# Side-chain replacements in a nanobody against a phage-related protein

The target is a phage-related protein from *Aromatoleum aromaticum*.

Target sequence: MAAGRDLTNYQTTLIIGQMKTLRFVGSSLDDLQDFPADARRAAGFELFAVQRGLMPTDFKPMLAVGPGAYEIRLHVLGEWRVIYVARFEDAVYVLHAFQKKTQKTPKQDIELAARRYKQIGDRT

Starting nanobody, numbered sequentially along its chain: QVQLVETGGGLVQAGGSLRLSCAASGRTSGIDYMAWFRQAPGTEREFVALIDVDGRAHYADSVKGRFVISRDNDKNMAYLQMNSLKSEDTAIYYCGAFRFNFELLSYGIENIAYWGQGTQVTVSS

Here is the predicted structure of the unmutated complex.
């Protein structure tokens, strides 16, 4: 560290470039926090990329949830899924987070995400 | 408190290669991701590449296939191998280190980011 340098030179809260805020619908934040630590970190990494307008490493379109909805597929200490939508200008909305215990995403998880998707549209 | 120092910038001919290094020091145990951004004169700083602790990476479309990000967790280093350089790659390259916190994000607070001072890369034709 150069002498006389303020700690603020190495820390900024500013988002460099345009980066959408994350918003968590319903219990989705709590559900993500219940992931094992390595899975949470992997989810955060992919969501960081989505905030920058990128697609996750492994994803699936979720047309049954709504236009522009996608499922992040995580393979860390199990199979984990994060359903989100990023087509709105104000934020990336995290709709649902869960452990996949079957080959297909359960109908109840799709339906929950779809209900939460509609909550975004009602507010705008 | 995390300090970042970039090295390896310089002048290189178009089509050439360059390898940037970023050394992190201080309280590095909480760093979740490291990244490279760049800024050309008269532009906003733009995303280049991102890497997590397990080596997963994302790239901007403009550099995908030409640049490779990597890290050495034991040395707290991140690297950017830049191949097939173009004049459009001329910029100051900044290393960033990030700690992700879901609880802060739920209140609209962004991730904590630490930045280096940058290293100049100039690509001549």
């Amino acid at each position: 560290m150069a002498a006389g340098r303020d700690l603020t030179n190495y820390q900024t809260t500013l988002i460099i470039g345009q980066m959408k805020t994350l918003r968590f619908v319903g219990s989705s934040l709590d559900d993500l926090q219940d992931f094992p630590a390595d899975a949470r970190r992997a989810a955060g990494f992919e969501l960081f990329a989505v905030q920058r307008g990128l697609m996750p490493t492994d994803f699936k379109p979720m047309l049954a949830v709504g236009p522009g909805a996608y499922e992040i597929r995580l393979h860390v200490l199990g199979e984990w899924r994060v359903i989100y939508v990023a087509r709105f200008e104000d934020a990336v909305y995290v709709l649902h987070a869960f452990q996949k215990k079957t080959q297909k995403t359960p109908k109840q998880d799709i339906e929950l995400a779809a209900r939460r998707y509609k909550q975004i549209g009602d507010r705008t | 408190q995390v300090q970042l120092v970039e090295t390896g910038g310089g002048l290189v001919q178009a089509g050439g290669s360059l390898r940037l290094s970023c050394a992190a020091s201080g309280r590095t145990s909480g760093i979740d991701y490291m990244a490279w951004f760049r800024q050309a004169p008269g532009t906003e700083r733009e995303f280049v590449a991102l890497i997590d602790v397990d080596g997963r990476a994302h790239y901007a479309d403009s550099v995908k296939g030409r640049f490779v990000i990597s890290r050495d967790n034991d040395k707290n280093m991140a690297y950017l191998q830049m191949n097939s350089l173009k004049s459009e790659d001329t910029a100051i390259y900044y290393c960033g280190a990030f700690r992700f916190n879901f609880e802060l994000l739920s209140y609209g607070i962004e991730n904590i980011a630490y930045w280096g001072q940058g290293t100049q890369v100039t690509v001549s034709s």

Every structure and binding outcome here is predicted by computation, and none has been measured.

## Glu103→Lys

In the binder's CDR3 loop, Glu103 hydrogen-bonds to target Gln33. What does reversing its charge with lysine do?

Predicted affinity hardly changes, so the starting design remains the template, the best design so far. Lysine only grazes Gln33, while binder Tyr33 gains a hydrogen bond to the backbone of target Arg41 and binder Phe102 reaches target Leu47. The original bond may be dispensable, or these contacts may compensate.

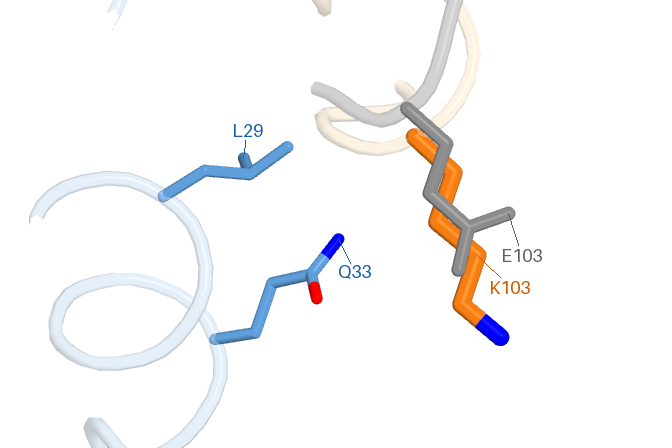
Glu103→Lys, with the old side chain gray, the new one orange, and target Leu29 and Gln33 blue. Dashes in these pictures mark polar contacts in a single prediction; the discussion ignores those that don't recur across predictions.

## Asp52→Glu

Binder Asp52, in CDR2, rests against target Phe45. Does length matter if glutamate keeps the charge?

The predicted loss is large, and the template stays. No reliable binding arrangement emerges, which suggests that the extra methylene fits poorly against Phe45 or disturbs the loop.

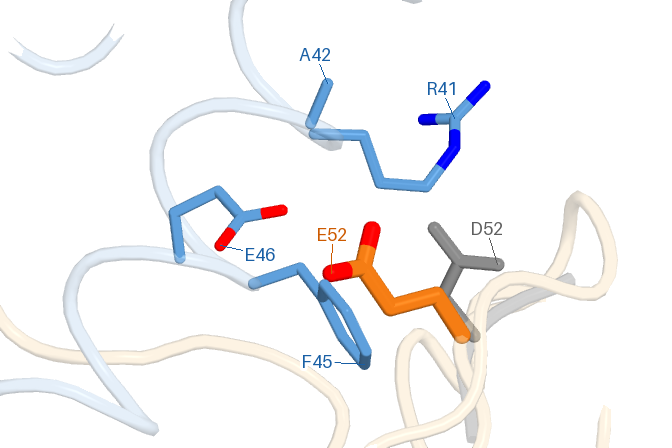
Asp52→Glu laid onto the template's pose, with target Arg41, Ala42, Phe45 and Glu46.

## Tyr33→Ser

The binder's CDR1 residue Tyr33 lies against target Gly44, Phe45 and Phe48, hydrogen-bonding to the backbone of the first two. How does serine, which also carries a hydroxyl, compare?

It comes out far behind in the prediction and is dropped. The complex cannot be modelled confidently. Serine probably lacks both the reach to bond to this helix and the surface to cover it.

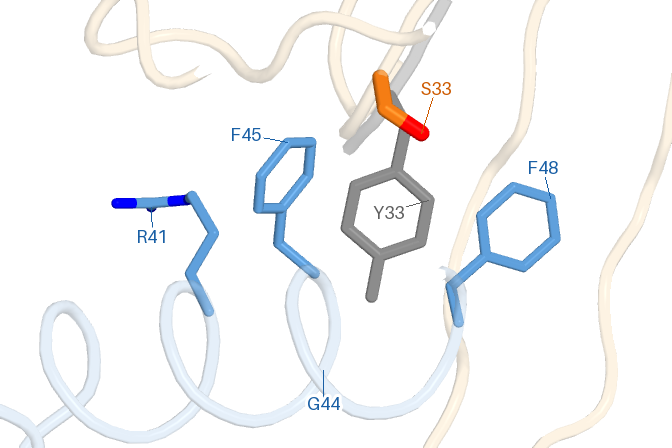
Tyr33→Ser beside target Arg41, Gly44, Phe45 and Phe48.

## Phe102→Trp

Binder Phe102, in CDR3, nestles among target Phe24, Leu29, Leu32, Arg40 and Gly44. What happens with the larger tryptophan?

The two finish about level in the prediction, and phenylalanine stays. The binder shifts, with tryptophan contacting Leu32 and Arg40 and binder Leu105 leaving target Leu22. This largely nonpolar site seems to accept a bigger ring without rewarding it.

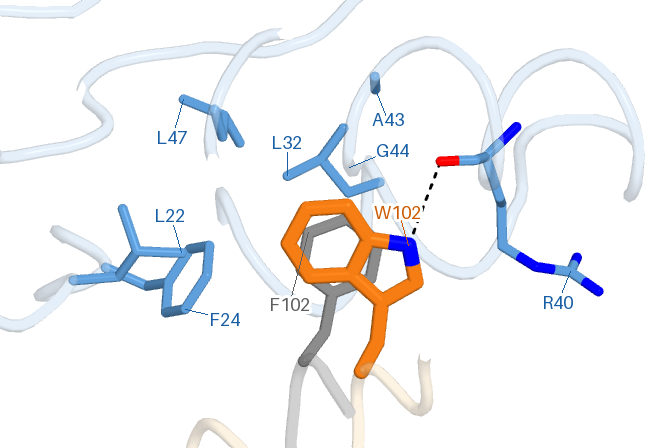
Phe102→Trp among target Leu22, Phe24, Leu32, Arg40 and Leu47.

## His58→Val

In CDR2, binder His58 touches target Phe45, Ala49, Pro56 and Thr57 and hydrogen-bonds to target Glu46. How does compact, nonpolar valine fare?

This variant is expected to be a much weaker binder and is set aside. Its placement is uncertain, plausibly because valine supplies neither the flat ring nor a partner for Glu46.

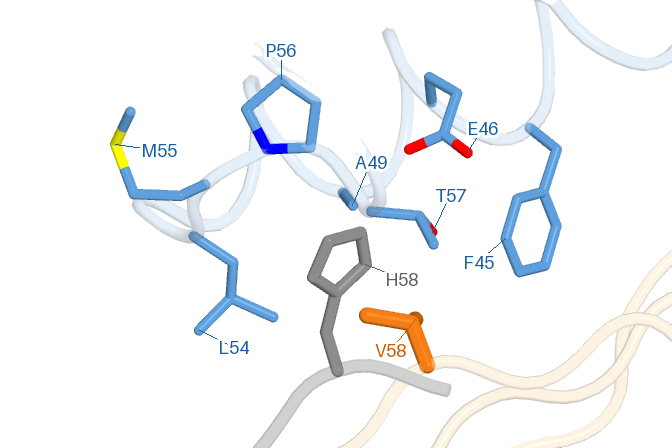
His58→Val with target Phe45, Glu46, Ala49, Pro56 and Thr57.

## Phe98→Val

Binder Phe98, early in CDR3, meets target Phe48. What follows if valine keeps the position hydrophobic but smaller?

Predicted affinity decreases, so Phe98 is retained. There is no dependable model of the new interface, but valine may be too short to reach the target's ring.

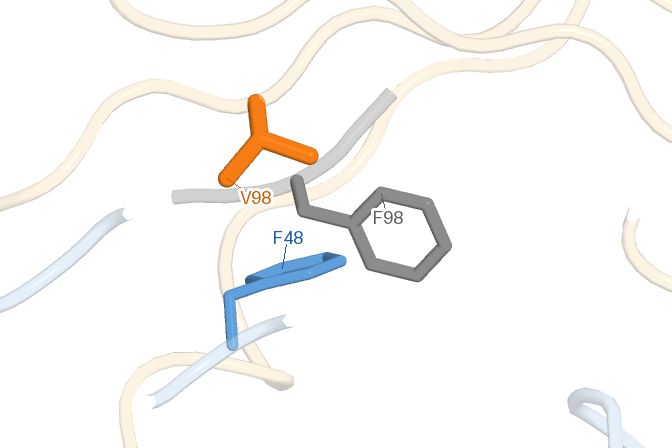
Phe98→Val next to target Phe48.

## Ala113→Met

Late in CDR3, binder Ala113 only brushes target Tyr10 and Gln11. Does methionine's longer reach make a difference?

Predicted binding is much the same, and the template keeps alanine. Methionine settles against target Ile15, though the cost of ordering a flexible side chain may offset that contact.

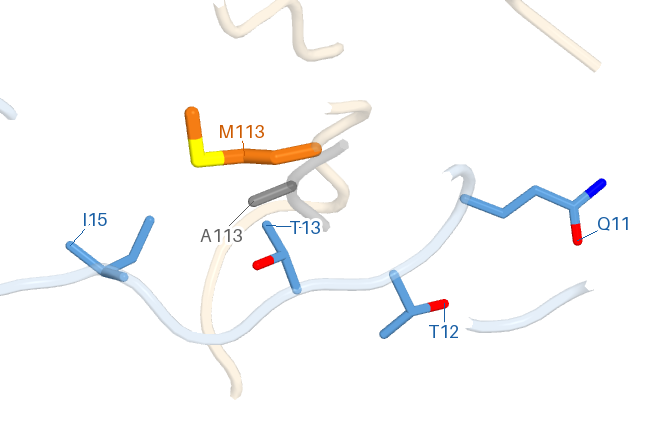
Ala113→Met near target Gln11, Thr12, Thr13 and Ile15.

## Tyr114→Arg

Binder Tyr114, also in CDR3, has no consistent contact with the target. What does a positively charged arginine do here?

It brings no clear predicted gain or loss and is not adopted. Arginine finds no lasting partner either, but the binder repositions. Its Tyr33 bonds to the backbone of target Arg41, its Phe100 and Ile109 meet target Arg40 and Phe48 respectively, and its Leu105 leaves target Leu22. These changes may roughly cancel.

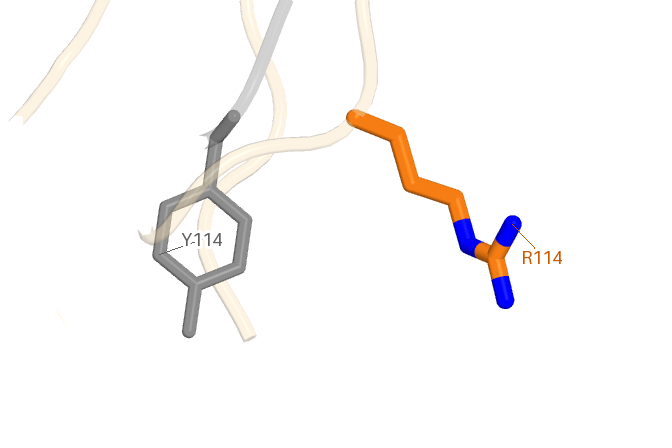
Tyr114→Arg, with the old binder laid onto the new pose and no target residue close enough to draw.

## Phe102→Lys

Binder Phe102 lies among target Phe24, Leu29, Leu32, Arg40 and Gly44. How does flexible, charged lysine compare with this CDR3 ring?

The replacement is predicted to diminish binding and is discarded. Lysine merely skims Arg40, the binder moves, and its Leu105 loses target Leu22. A positive charge is probably unwelcome among leucines and beside an arginine.

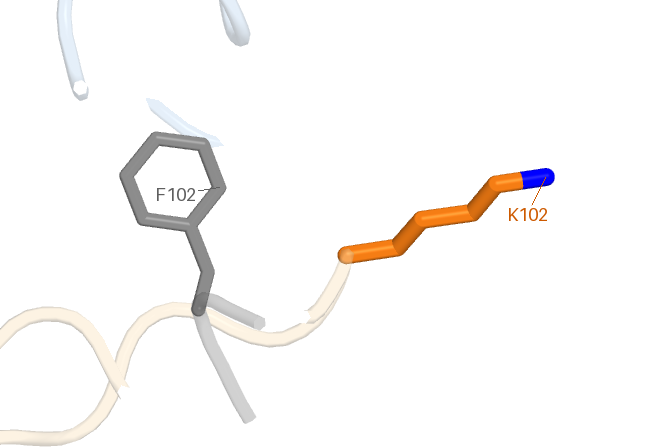
Phe102→Lys, with the old binder laid onto the new pose and no target residue within drawing range.

## Asp52→Pro

Binder Asp52 contacts target Phe45. What if proline removes its charge and stiffens CDR2?

Predicted affinity decreases sharply, and aspartate stays. No trustworthy complex results. Since glutamate fares similarly, the position may need aspartate's particular combination of short length and polarity, perhaps to shape the loop.

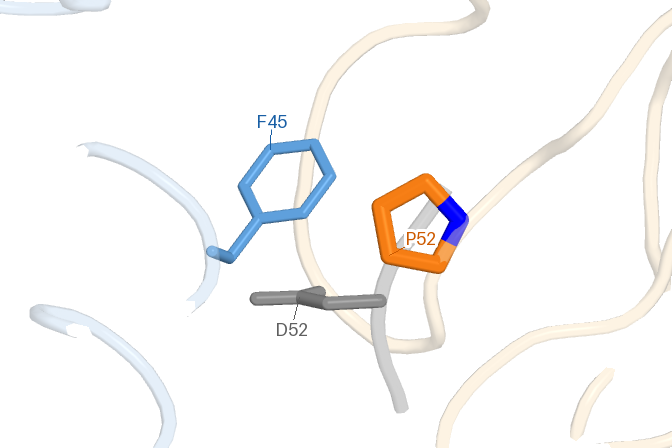
Asp52→Pro beside target Phe45.

## Tyr107→Glu

Binder Tyr107 sits in CDR3 without a regular partner on the target. Does exchanging it for an acidic glutamate matter?

The variant comes out ahead in the prediction and becomes the template. Glutamate makes no persistent contact either, but the binder shifts and its Tyr33 gains a hydrogen bond to the backbone of target Arg41. That bond also appears in trials with unchanged predicted affinity, so the contacts do not explain the gain.

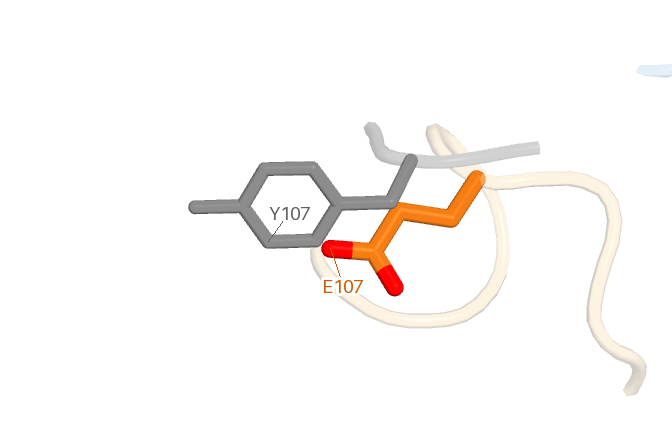
Tyr107→Glu, with no target residue near enough to show.

## Ile51→Thr

In CDR2, binder Ile51 makes only glancing contact with target Phe45. What comes of the smaller, more polar threonine?

Predicted affinity increases, and Thr51 joins Glu107 in the template. The contact with Phe45 remains marginal and offers no explanation. An indirect effect on neighbouring binder residues Leu50 and Asp52 is possible.

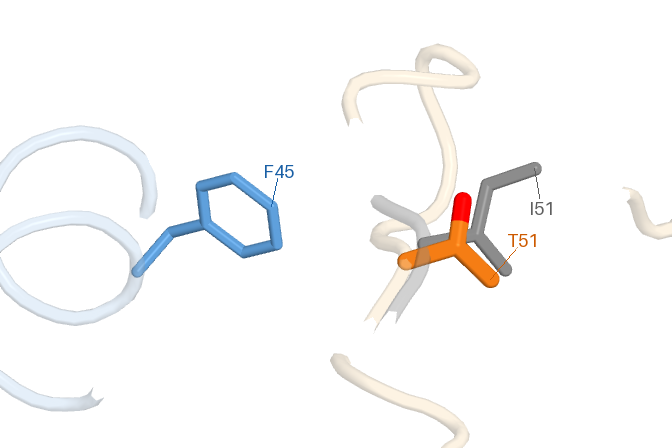
Ile51→Thr near target Phe45.

## Ile109→Phe

Binder Ile109, in CDR3, has no sustained target contact in this template. What does an aromatic phenylalanine change?

The prediction is essentially a tie, so isoleucine remains. The new ring does lie against target Phe48, but other binder residues already cover that side chain, perhaps leaving little to gain.

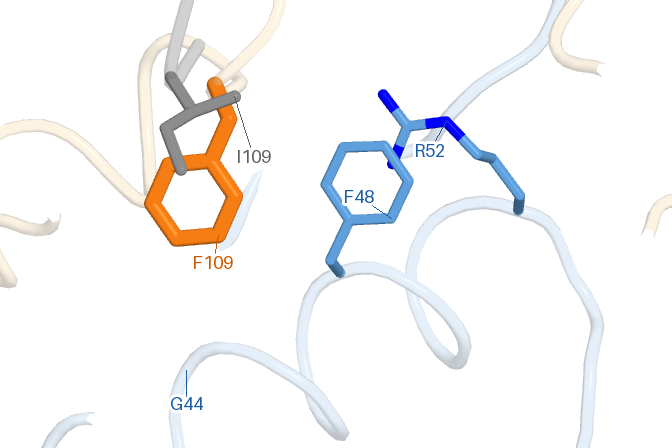
Ile109→Phe with target Gly44, Phe48 and Arg52.

## Phe102→Tyr

Binder Phe102 still contacts target Phe24, Leu29, Leu32, Arg40 and Gly44. What is the effect of adding a hydroxyl to make tyrosine?

The result is a predicted loss, and the template is unchanged. In a shifted complex, tyrosine touches target Gln33 and Arg40 and hydrogen-bonds to the Arg40 backbone, while binder Leu105 gains contact with target Phe24. The hydroxyl seems to draw the ring away from the target's leucines, whereas the tolerated tryptophan keeps Leu32.

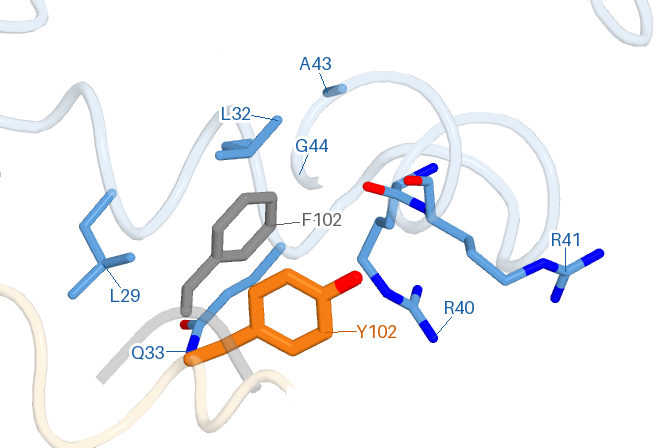
Phe102→Tyr among target Leu29, Leu32, Gln33, Arg40 and Gly44.

## Phe100→Leu

Binder Phe100, in CDR3, lies over target Gly44. How does leucine, smaller but still hydrophobic, perform?

It is predicted to boost binding and enters the template. Leucine rests against target Arg40, binder Phe37 reaches target Phe48, and binder Arg56 meets target Ala42, although it also nears the like charge of target Arg41. Less bulk may let the binder seat better along the helix.

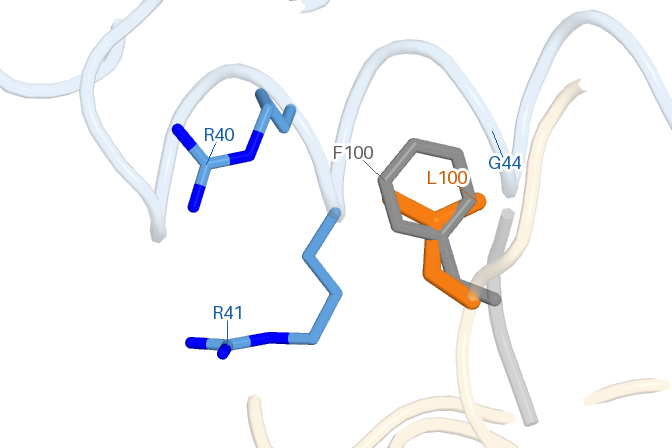
Phe100→Leu beside target Arg40, Arg41 and Gly44.

## Ile51→Thr + Phe100→Leu + Tyr107→Glu

The best design overall carries these three replacements. It is expected to be a much stronger binder than the starting nanobody, and its interface is modelled with confidence.

Final sequence: QVQLVETGGGLVQAGGSLRLSCAASGRTSGIDYMAWFRQAPGTEREFVALTDVDGRAHYADSVKGRFVISRDNDKNMAYLQMNSLKSEDTAIYYCGAFRLNFELLSEGIENIAYWGQGTQVTVSS

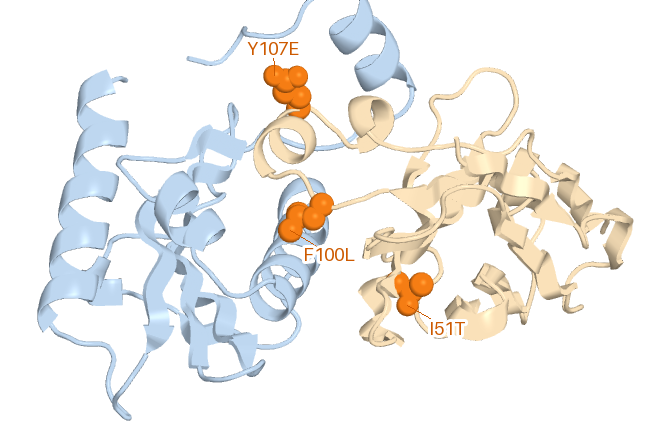
The whole final complex, with the target pale blue, the binder pale orange, and Ile51→Thr + Phe100→Leu + Tyr107→Glu as orange spheres.

## What this target wants from a binder

The predictions favor close coverage of the target helix bearing Arg41, Gly44, Phe45 and Phe48. On the binder, that means a hydrogen-bonding aromatic at Tyr33, a short acid at Asp52, a polar ring at His58 to pair with target Glu46, and a large hydrophobe at Phe98. At binder position 100, leucine is preferred to phenylalanine.

The patch around target Leu29 and Leu32 favors a largely nonpolar ring at binder position 102, where phenylalanine and tryptophan score alike. In the final model, binder Phe37, Ile109 and Trp115 also cover target Ile16, and binder Asp32 and Asp54 form salt bridges with target Arg41, though no trial tests those bridges. Binder Thr51 and Glu107 are favored for less certain reasons, with Glu107 touching target Arg5 in the final complex.

The predictions argue against shrinking the binder's rings at 33, 58 and 98, putting glutamate or proline at 52, or placing lysine or tyrosine at 102. Extra hydrophobic bulk at 109 or 113 adds contact without a predicted gain.